Engineer: The starting design is an antibody Fv against a putative periplasmic or secreted lipoprotein from bacteria.

Target: MPKRYTSRELIKLAEEYGWELVSVKGDHHNFKHQESRFVVTIVHPQKDVPIGRAVNTVKKIKLEVK

Starting design: VH: QVQLQESGPGLVKPSETLSLTCTVSGGSIKYSDIYWGWIRQPPGKGLEWIGSINYNGRAYYNPSLKSRVTISVDTSKNQFSLKMNSMTAADTAVYYCARETPIYDTYSGYTISLFHAYWGQGTLVTVSS VL: QSALTQPPSVSGAPGQRVAISCTGSSANIGSITYVHWYQQLPRTAPKLLIYGSKYRPSGVPDRFSGSQSGTSASLVITGLQPEDEADYFCQSHYRGSGLWVFGTGTKVTVL

Computed backbone of the complex, before any changes:
């Protein structure tokens, strides 16, 4: 079973991998990284991020998707 | 992590121009959403926003200071700068640079707020003859 | 009409709850946007404590919380600790004037 994430856990993971919060719109927190073309958007607060979204978000955070 | 460092003279004579530079390290100034701000704090007093600029050079100023303040950006050096003319003793303060993150309105998409996520450690500027 | 109003000081014993208010000071700016909070320890730069009225950055203890109702905002510290003794500033944008303004500041004293 994939790990379940809260939005706070995803934000912490993004920060650990060097992602920077560049804007907020509503509850959408938008992160960028100098080495990635993606924008990582994390809905916050969210107690239980859907597994499919969390898996994809973690891959982008870890720079495992190009 | 993003770090900001102010540099410039600590002493300015009355009527002269203050010139300060903020150097950004551990991150880029080229994020188009991000603003870079100058804030000052007279000793023992509160915080006053001076002005902000994005990497494209669009600047906004506190109306009470606008006539004597210019903020500029040099993206090649990861720096932004403050110039303040006609300094007086009332301008003696600690000067901070800060990175400002926007909050956009969900309906209009316009910026409706900015928060100062990272601050430099500040530099004291004394105006004295 | 340049500053948000905060109480000059509040105090509490270790473990207690203190609250700091932040309100608009003029009729033409009764509509403030999001409120942000900064902690300033003695002789240091301000540090972001709360953004968007209620969000806590990573690394800020959950005993700090923020809320907003109408044109007033509040910072609450529960479980007050000696290291919380500092100056606290709110910050917002006055919708009518377009000014980015800080509050007058509140000194928190831990007894």

How does it sit?

Analyst: Every structure and ranking here comes from a model's prediction of the interface, and none is a laboratory measurement. Numbering runs sequentially along each chain.

The heavy chain lies along the target strand from Glu20 to Lys25. In CDR-H1, Tyr31 hydrogen-bonds to the target's Glu20, while in CDR-H3, Arg99 forms a salt bridge with that glutamate, and Pro102 and Tyr104 pair their backbones with target Val24. Light-chain Tyr51 and Tyr55 meet the target's His29, and Arg56 and Ser58 reach its helix at Arg8 and Glu15. This design is our first template, the best so far, against which a step is judged.

Engineer: What happens with heavy-chain Y104F and F115V?

Analyst: The pair ranks far lower. In the template, Tyr104 rests against the target's Ser23 and Lys25, and Phe115 covers its Val24. The variant has no reliable placement, so I cannot separate losing a hydroxyl from shrinking a hydrophobic side chain.

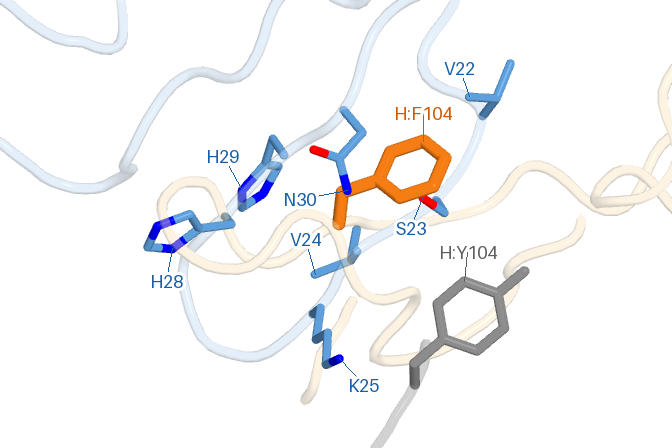
Heavy-chain Y104F laid onto the template's pose, with the old side chain gray, the new one orange, and target residues including Ser23, Val24 and Lys25 blue. The close-ups each come from a single predicted structure, whose polar contacts are dashed; some don't hold up in repeat predictions, and the text doesn't count them.

Engineer: And heavy-chain Y31W with R99G?

Analyst: That also ranks far lower. Trp31 still lies against target Glu20 and Val22, but loses tyrosine's hydrogen bond to Glu20 and its contact with Lys32. Gly99 gives up the salt bridge and a hydrogen bond to the target's Leu21 backbone. Other heavy-chain residues form new bonds to Glu20 and Leu21, apparently without compensating.

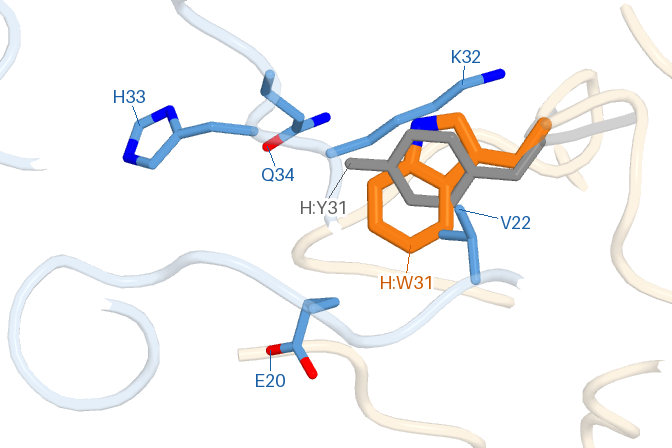
Heavy-chain Y31W near target Glu20, Val22 and Lys32.

Engineer: How about heavy-chain R99K and I103E?

Analyst: They rank far lower, with no dependable binding arrangement. Lysine keeps the charge facing target Glu20 but lacks arginine's broad hydrogen-bonding group. Glutamate puts a charge where Ile103 touches the target's hydrophobic Val24. Either could be costly.

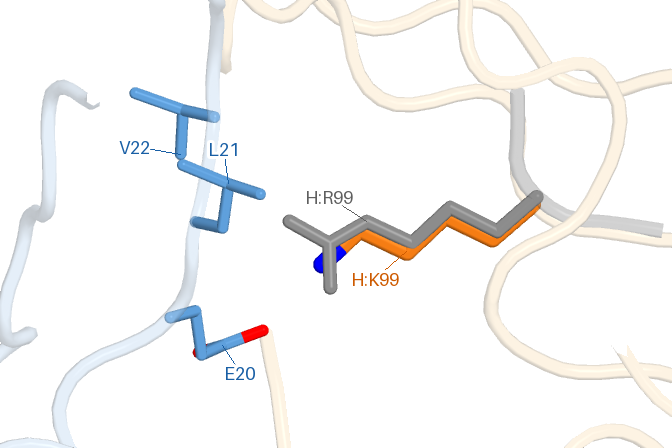
Heavy-chain R99K laid onto the template's pose beside target Glu20, Leu21 and Val22.

Engineer: Next is heavy-chain T101W with light-chain R56D.

Analyst: This step ranks far lower, and the model cannot place the antibody with confidence. Thr101 sits against target Leu21 and Val22, where tryptophan may be too bulky. Aspartate would remove the like-charge pairing of Arg56 with target Arg8, but any benefit is invisible here.

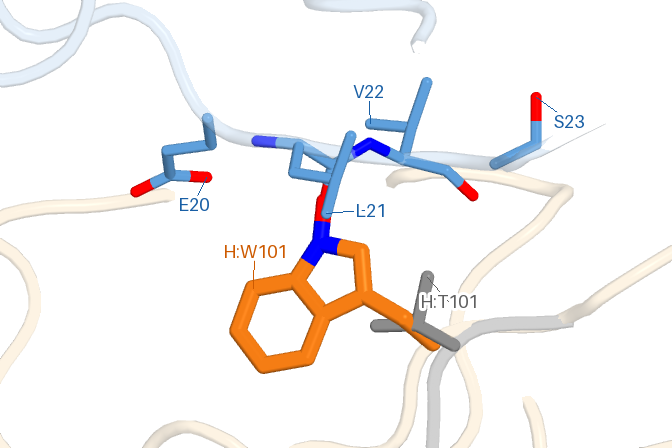
Heavy-chain T101W beside target Leu21 and Val22.

Engineer: What do heavy-chain Y31F and Y104T do?

Analyst: Together they rank far lower. Without the hydroxyl, Phe31 loses target Glu20 and Val22 and touches only Lys32. Thr104 keeps the backbone bond to target Val24 but no longer packs against Ser23 and Lys25. The interface thins at both ends of the strand, which plausibly explains the drop.

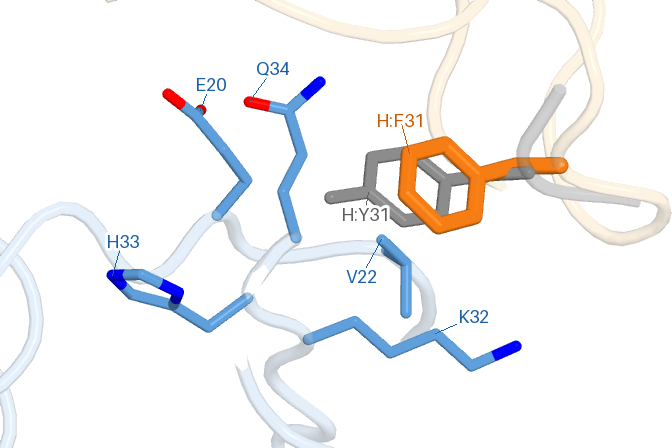
Heavy-chain Y31F near target Glu20, Val22 and Lys32.

Engineer: Suppose we combine heavy-chain R99Y and light-chain R56Q.

Analyst: The result ranks far lower. Neutral tyrosine cannot make Arg99's salt bridge to target Glu20, while glutamine removes the positive charge near target Arg8. The docking is too uncertain to show what either new residue touches.

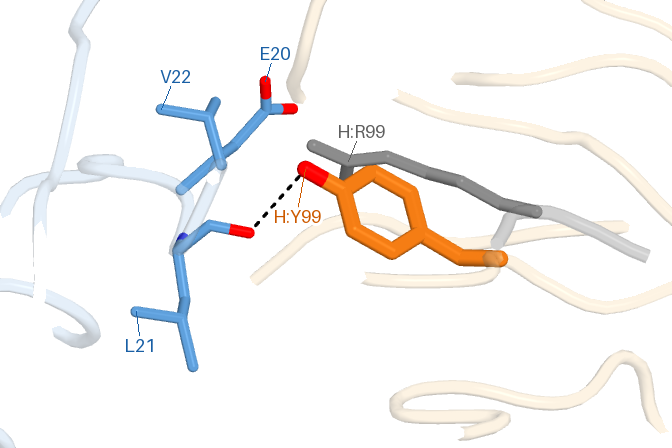
Heavy-chain R99Y with target Glu20, Leu21 and Val22.

Engineer: And R99Y with G109D, both heavy-chain?

Analyst: Again the design ranks far lower. Tyr99 keeps the hydrogen bond to the target's Leu21 backbone but loses the Glu20 salt bridge. Asp109 forms a new one with target Lys25, which glycine only grazes. Light-chain Tyr55 and Arg56 also lose hydrogen bonds, so the added charge pair appears not to cover the losses.

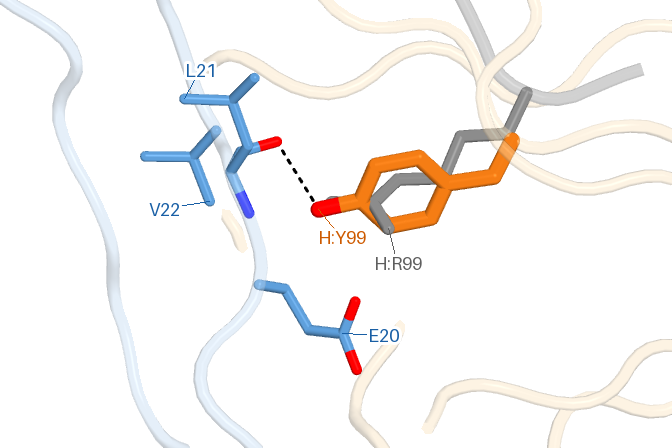
Heavy-chain R99Y, here paired with G109D, near target Glu20 and Leu21.

Engineer: What about heavy-chain Y31N and light-chain Y55D?

Analyst: Those rank far lower and leave the position of the antibody unresolved. Tyr31 packs against target Glu20, Val22 and Lys32, and Tyr55 against His29 and His44. Short polar replacements probably cannot supply the same reach and surface.

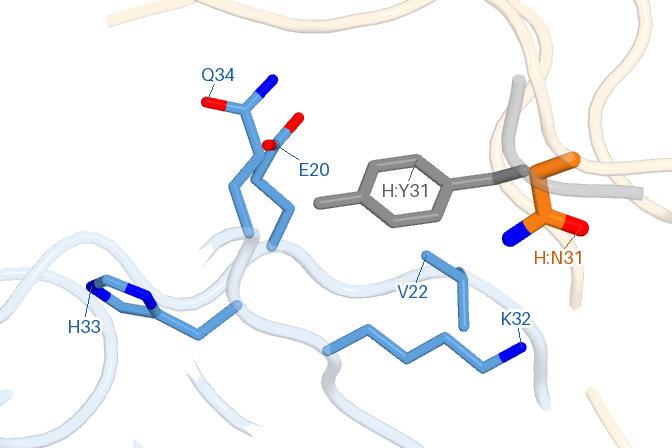
Heavy-chain Y31N laid onto the template's pose near target Glu20, Val22 and Lys32.

Engineer: Take heavy-chain D33P with light-chain Y51W.

Analyst: It ranks far lower, without a trustworthy pose. Asp33 touches target Ser23, and proline could distort CDR-H1 there. Framework Tyr51 packs against target Leu21 and His29 and hydrogen-bonds to the histidine, an arrangement the larger tryptophan may not reproduce.

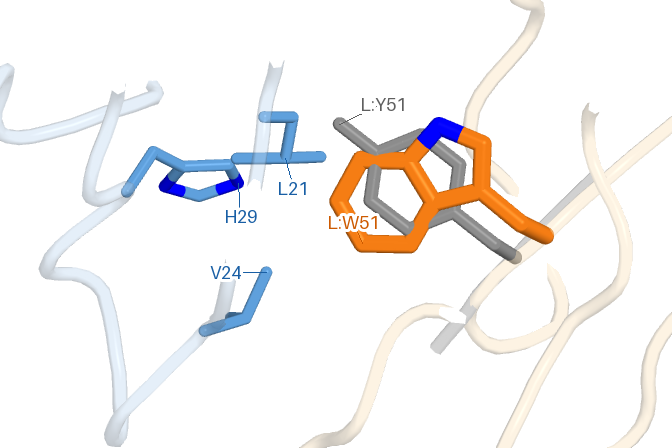
Light-chain Y51W beside target Leu21, Val24 and His29.

Engineer: How do heavy-chain P102L and light-chain Y55F fare?

Analyst: They rank far lower, and no convincing complex emerges. Pro102 packs against target Ser23, and its rigidity may position the backbone for pairing with Val24. Phe55 keeps the ring but lacks the hydroxyl, a likely source of Tyr55's bond to the target's His44 backbone. Neither mutation is isolated.

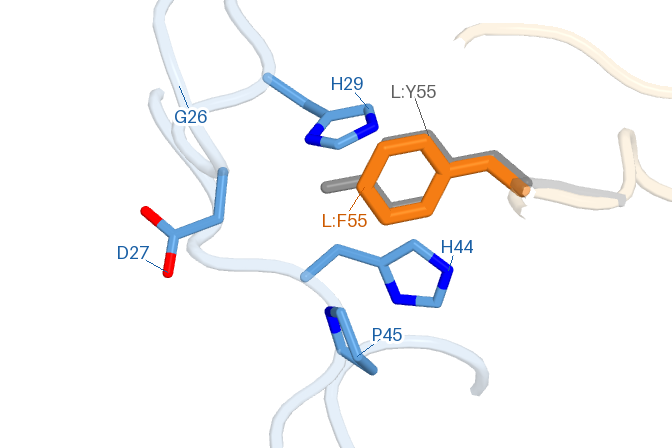
Light-chain Y55F near target His29, His44 and Pro45.

Engineer: Then heavy-chain R99T with light-chain P57V?

Analyst: This one ranks far lower. Thr99 makes no lasting contact, and heavy-chain Tyr31 loses its packing against target Glu20 and Val22, suggesting that this whole patch loosens. Val57 loses proline's slight touch on target Arg8. A new salt bridge from light-chain Asp62 to Arg8 does not rescue the design.

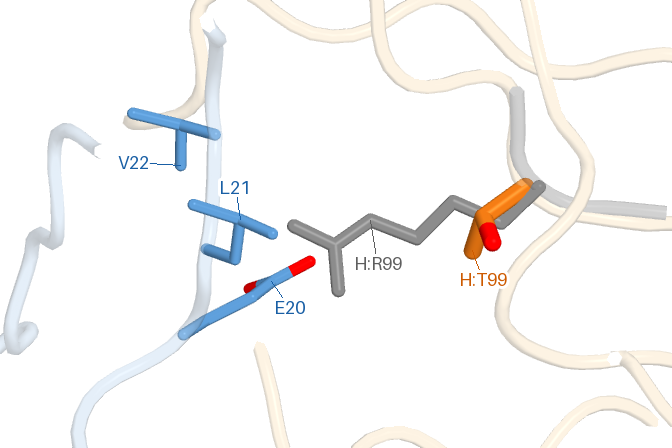
Heavy-chain R99T beside target Glu20, Leu21 and Val22.

Engineer: What comes of heavy-chain Y104L and light-chain W100H?

Analyst: The pair ranks higher and becomes the template. Leu104 keeps the packing against target Ser23 and Lys25 and the backbone bond to Val24, so those contacts need no aromatic ring. Position 100, in CDR-L3, has no steady target contact before or after. Heavy-chain Ile103 loses its Val24 packing, and light-chain Tyr55 its bond to target His44, so the contacts do not explain the gain.

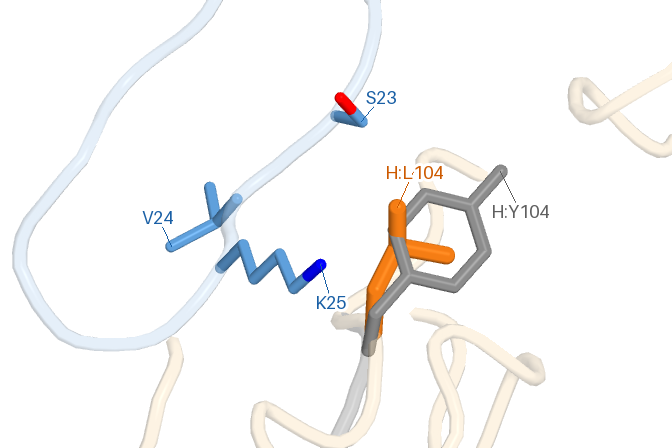
Heavy-chain Y104L against target Ser23, Val24 and Lys25.

Engineer: From that template, what about heavy-chain F115E and light-chain Y55N?

Analyst: They rank far lower, with the placement in doubt. Glutamate replaces the hydrophobic ring against target Val24 with a charge, and asparagine removes the ring lying on target His29 and His44. Both changes plausibly sacrifice useful packing.

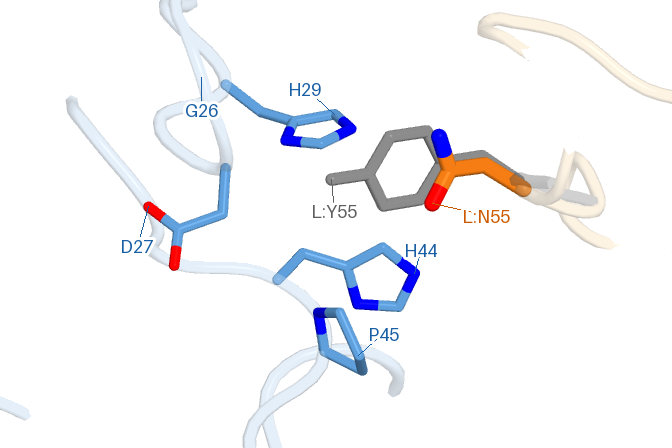
Light-chain Y55N laid onto the template's pose near target His29 and His44.

Engineer: And light-chain Y51I with R56K?

Analyst: That combination ranks far lower. Ile51 loses both the hydrogen bond and the packing with target His29. Lys56 remains a positive charge near target Arg8, while the backbone hydrogen bond there disappears. Light-chain Asp62 gains a salt bridge to Arg8 and heavy-chain Phe115 reaches target Leu21, but these seem poor substitutes.

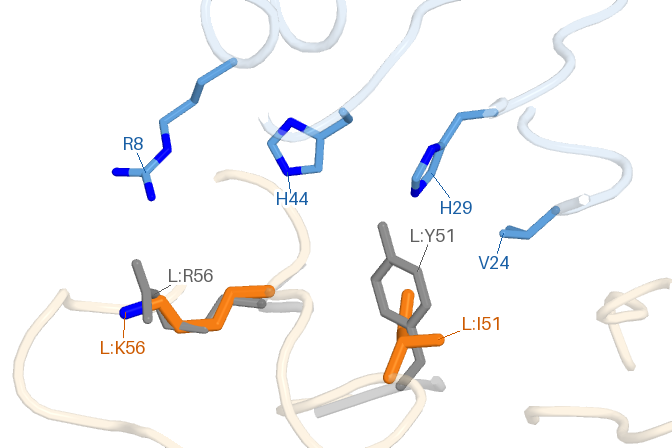
Light-chain Y51I and R56K with target Arg8, Val24, His29 and His44.

Engineer: Where do heavy-chain Y110G and light-chain L99V land?

Analyst: They rank higher, and both carry forward into the template. Neither position, in CDR-H3 and CDR-L3 respectively, holds a steady contact with the target before or after. Smaller side chains might let the loops settle differently, but the contacts offer no explanation.

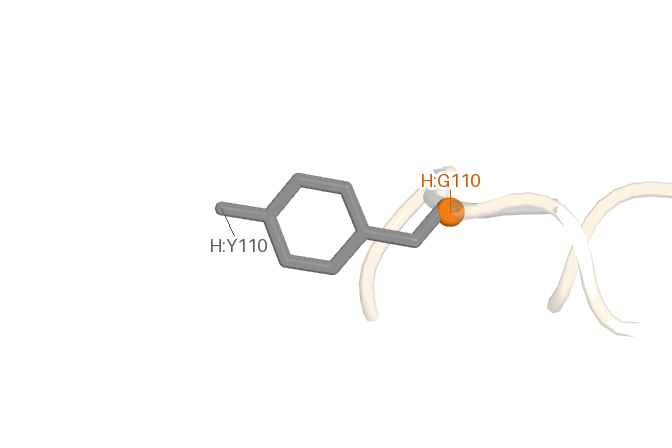
Heavy-chain Y110G, with no target residue close enough to be drawn.

Engineer: What is the effect of heavy-chain D33E and T101V?

Analyst: This step ranks higher, giving a new template. Asp33 has no steady contact by this stage, whereas the longer Glu33 packs against target Val22 and forms a salt bridge with Lys32. Val101 keeps threonine's contacts with target Leu21 and Val22, and a methyl in place of the hydroxyl should suit those hydrophobic neighbors. Heavy-chain Tyr31 regains its hold on target Glu20 and bonds to the Gln34 backbone, although Arg99 loses its bond to Leu21. The gain belongs to the pair.

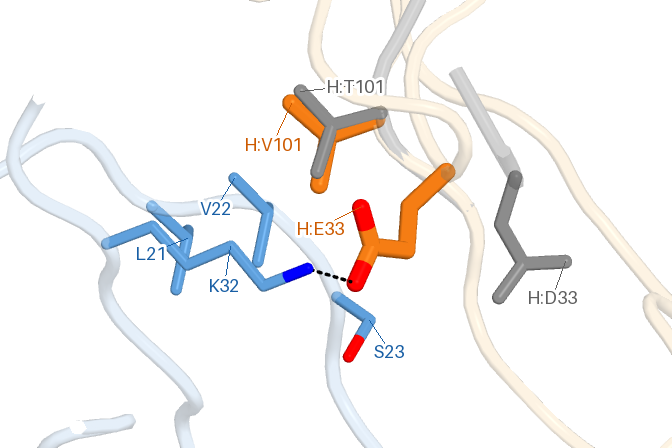
Heavy-chain T101V and D33E with target Leu21, Val22 and Lys32.

Engineer: And heavy-chain Y31H with light-chain Y55N?

Analyst: The variant ranks far lower. His31 still hydrogen-bonds to target Glu20 and touches Val22 and Lys32, but loses the Glu20 packing and the Gln34 bond. Tyr55 in this template packs on target His29 and His44 and bonds to the Gly26 backbone, whereas Asn55 only brushes that region. Heavy-chain Val101 also slips off target Val22. Keeping the Glu20 hydrogen bond seems insufficient when this much packing goes.

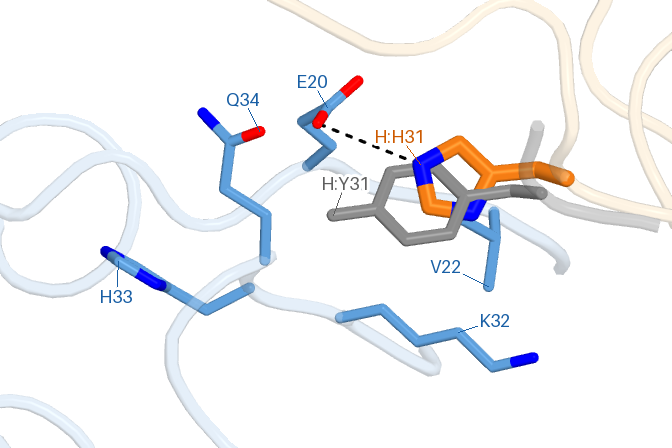
Heavy-chain Y31H near target Glu20, Val22, Lys32 and Gln34.

Engineer: Which design is best overall?

Analyst: The one carrying heavy-chain D33E, T101V, Y104L and Y110G with light-chain L99V and W100H. It ranks far higher than the start, and its predicted interface is confident.

Final design: VH: QVQLQESGPGLVKPSETLSLTCTVSGGSIKYSEIYWGWIRQPPGKGLEWIGSINYNGRAYYNPSLKSRVTISVDTSKNQFSLKMNSMTAADTAVYYCAREVPILDTYSGGTISLFHAYWGQGTLVTVSS VL: QSALTQPPSVSGAPGQRVAISCTGSSANIGSITYVHWYQQLPRTAPKLLIYGSKYRPSGVPDRFSGSQSGTSASLVITGLQPEDEADYFCQSHYRGSGVHVFGTGTKVTVL

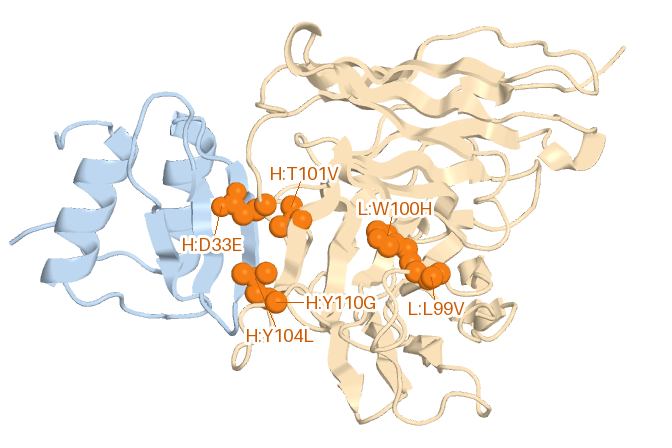
The whole final complex, with the target pale blue, the binder pale orange, and side chains that differ from the start as orange spheres.

Engineer: So what does this target want from a binder?

Analyst: The predictions favor a close fit along its Glu20 to Lys25 strand. On the heavy chain, that means Arg99 and Tyr31 meeting target Glu20, a glutamate at 33 reaching Lys32, and a compact hydrophobic residue at 101 against Leu21 and Val22. Heavy-chain Pro102 and Leu104 supply backbone pairing with target Val24, while Phe115 covers its side chain. On the light chain, they favor tyrosines at 51 and 55 around target His29 and His44, with Arg56 and Ser58 retained against the helix.

They disfavor removing the arginine or those tyrosines, and adding bulk or charge against the hydrophobic strand residues. New salt bridges elsewhere do not make up for losing the central contacts. Because the mutations come in pairs, these preferences are inferences about each position, and real binding remains unknown.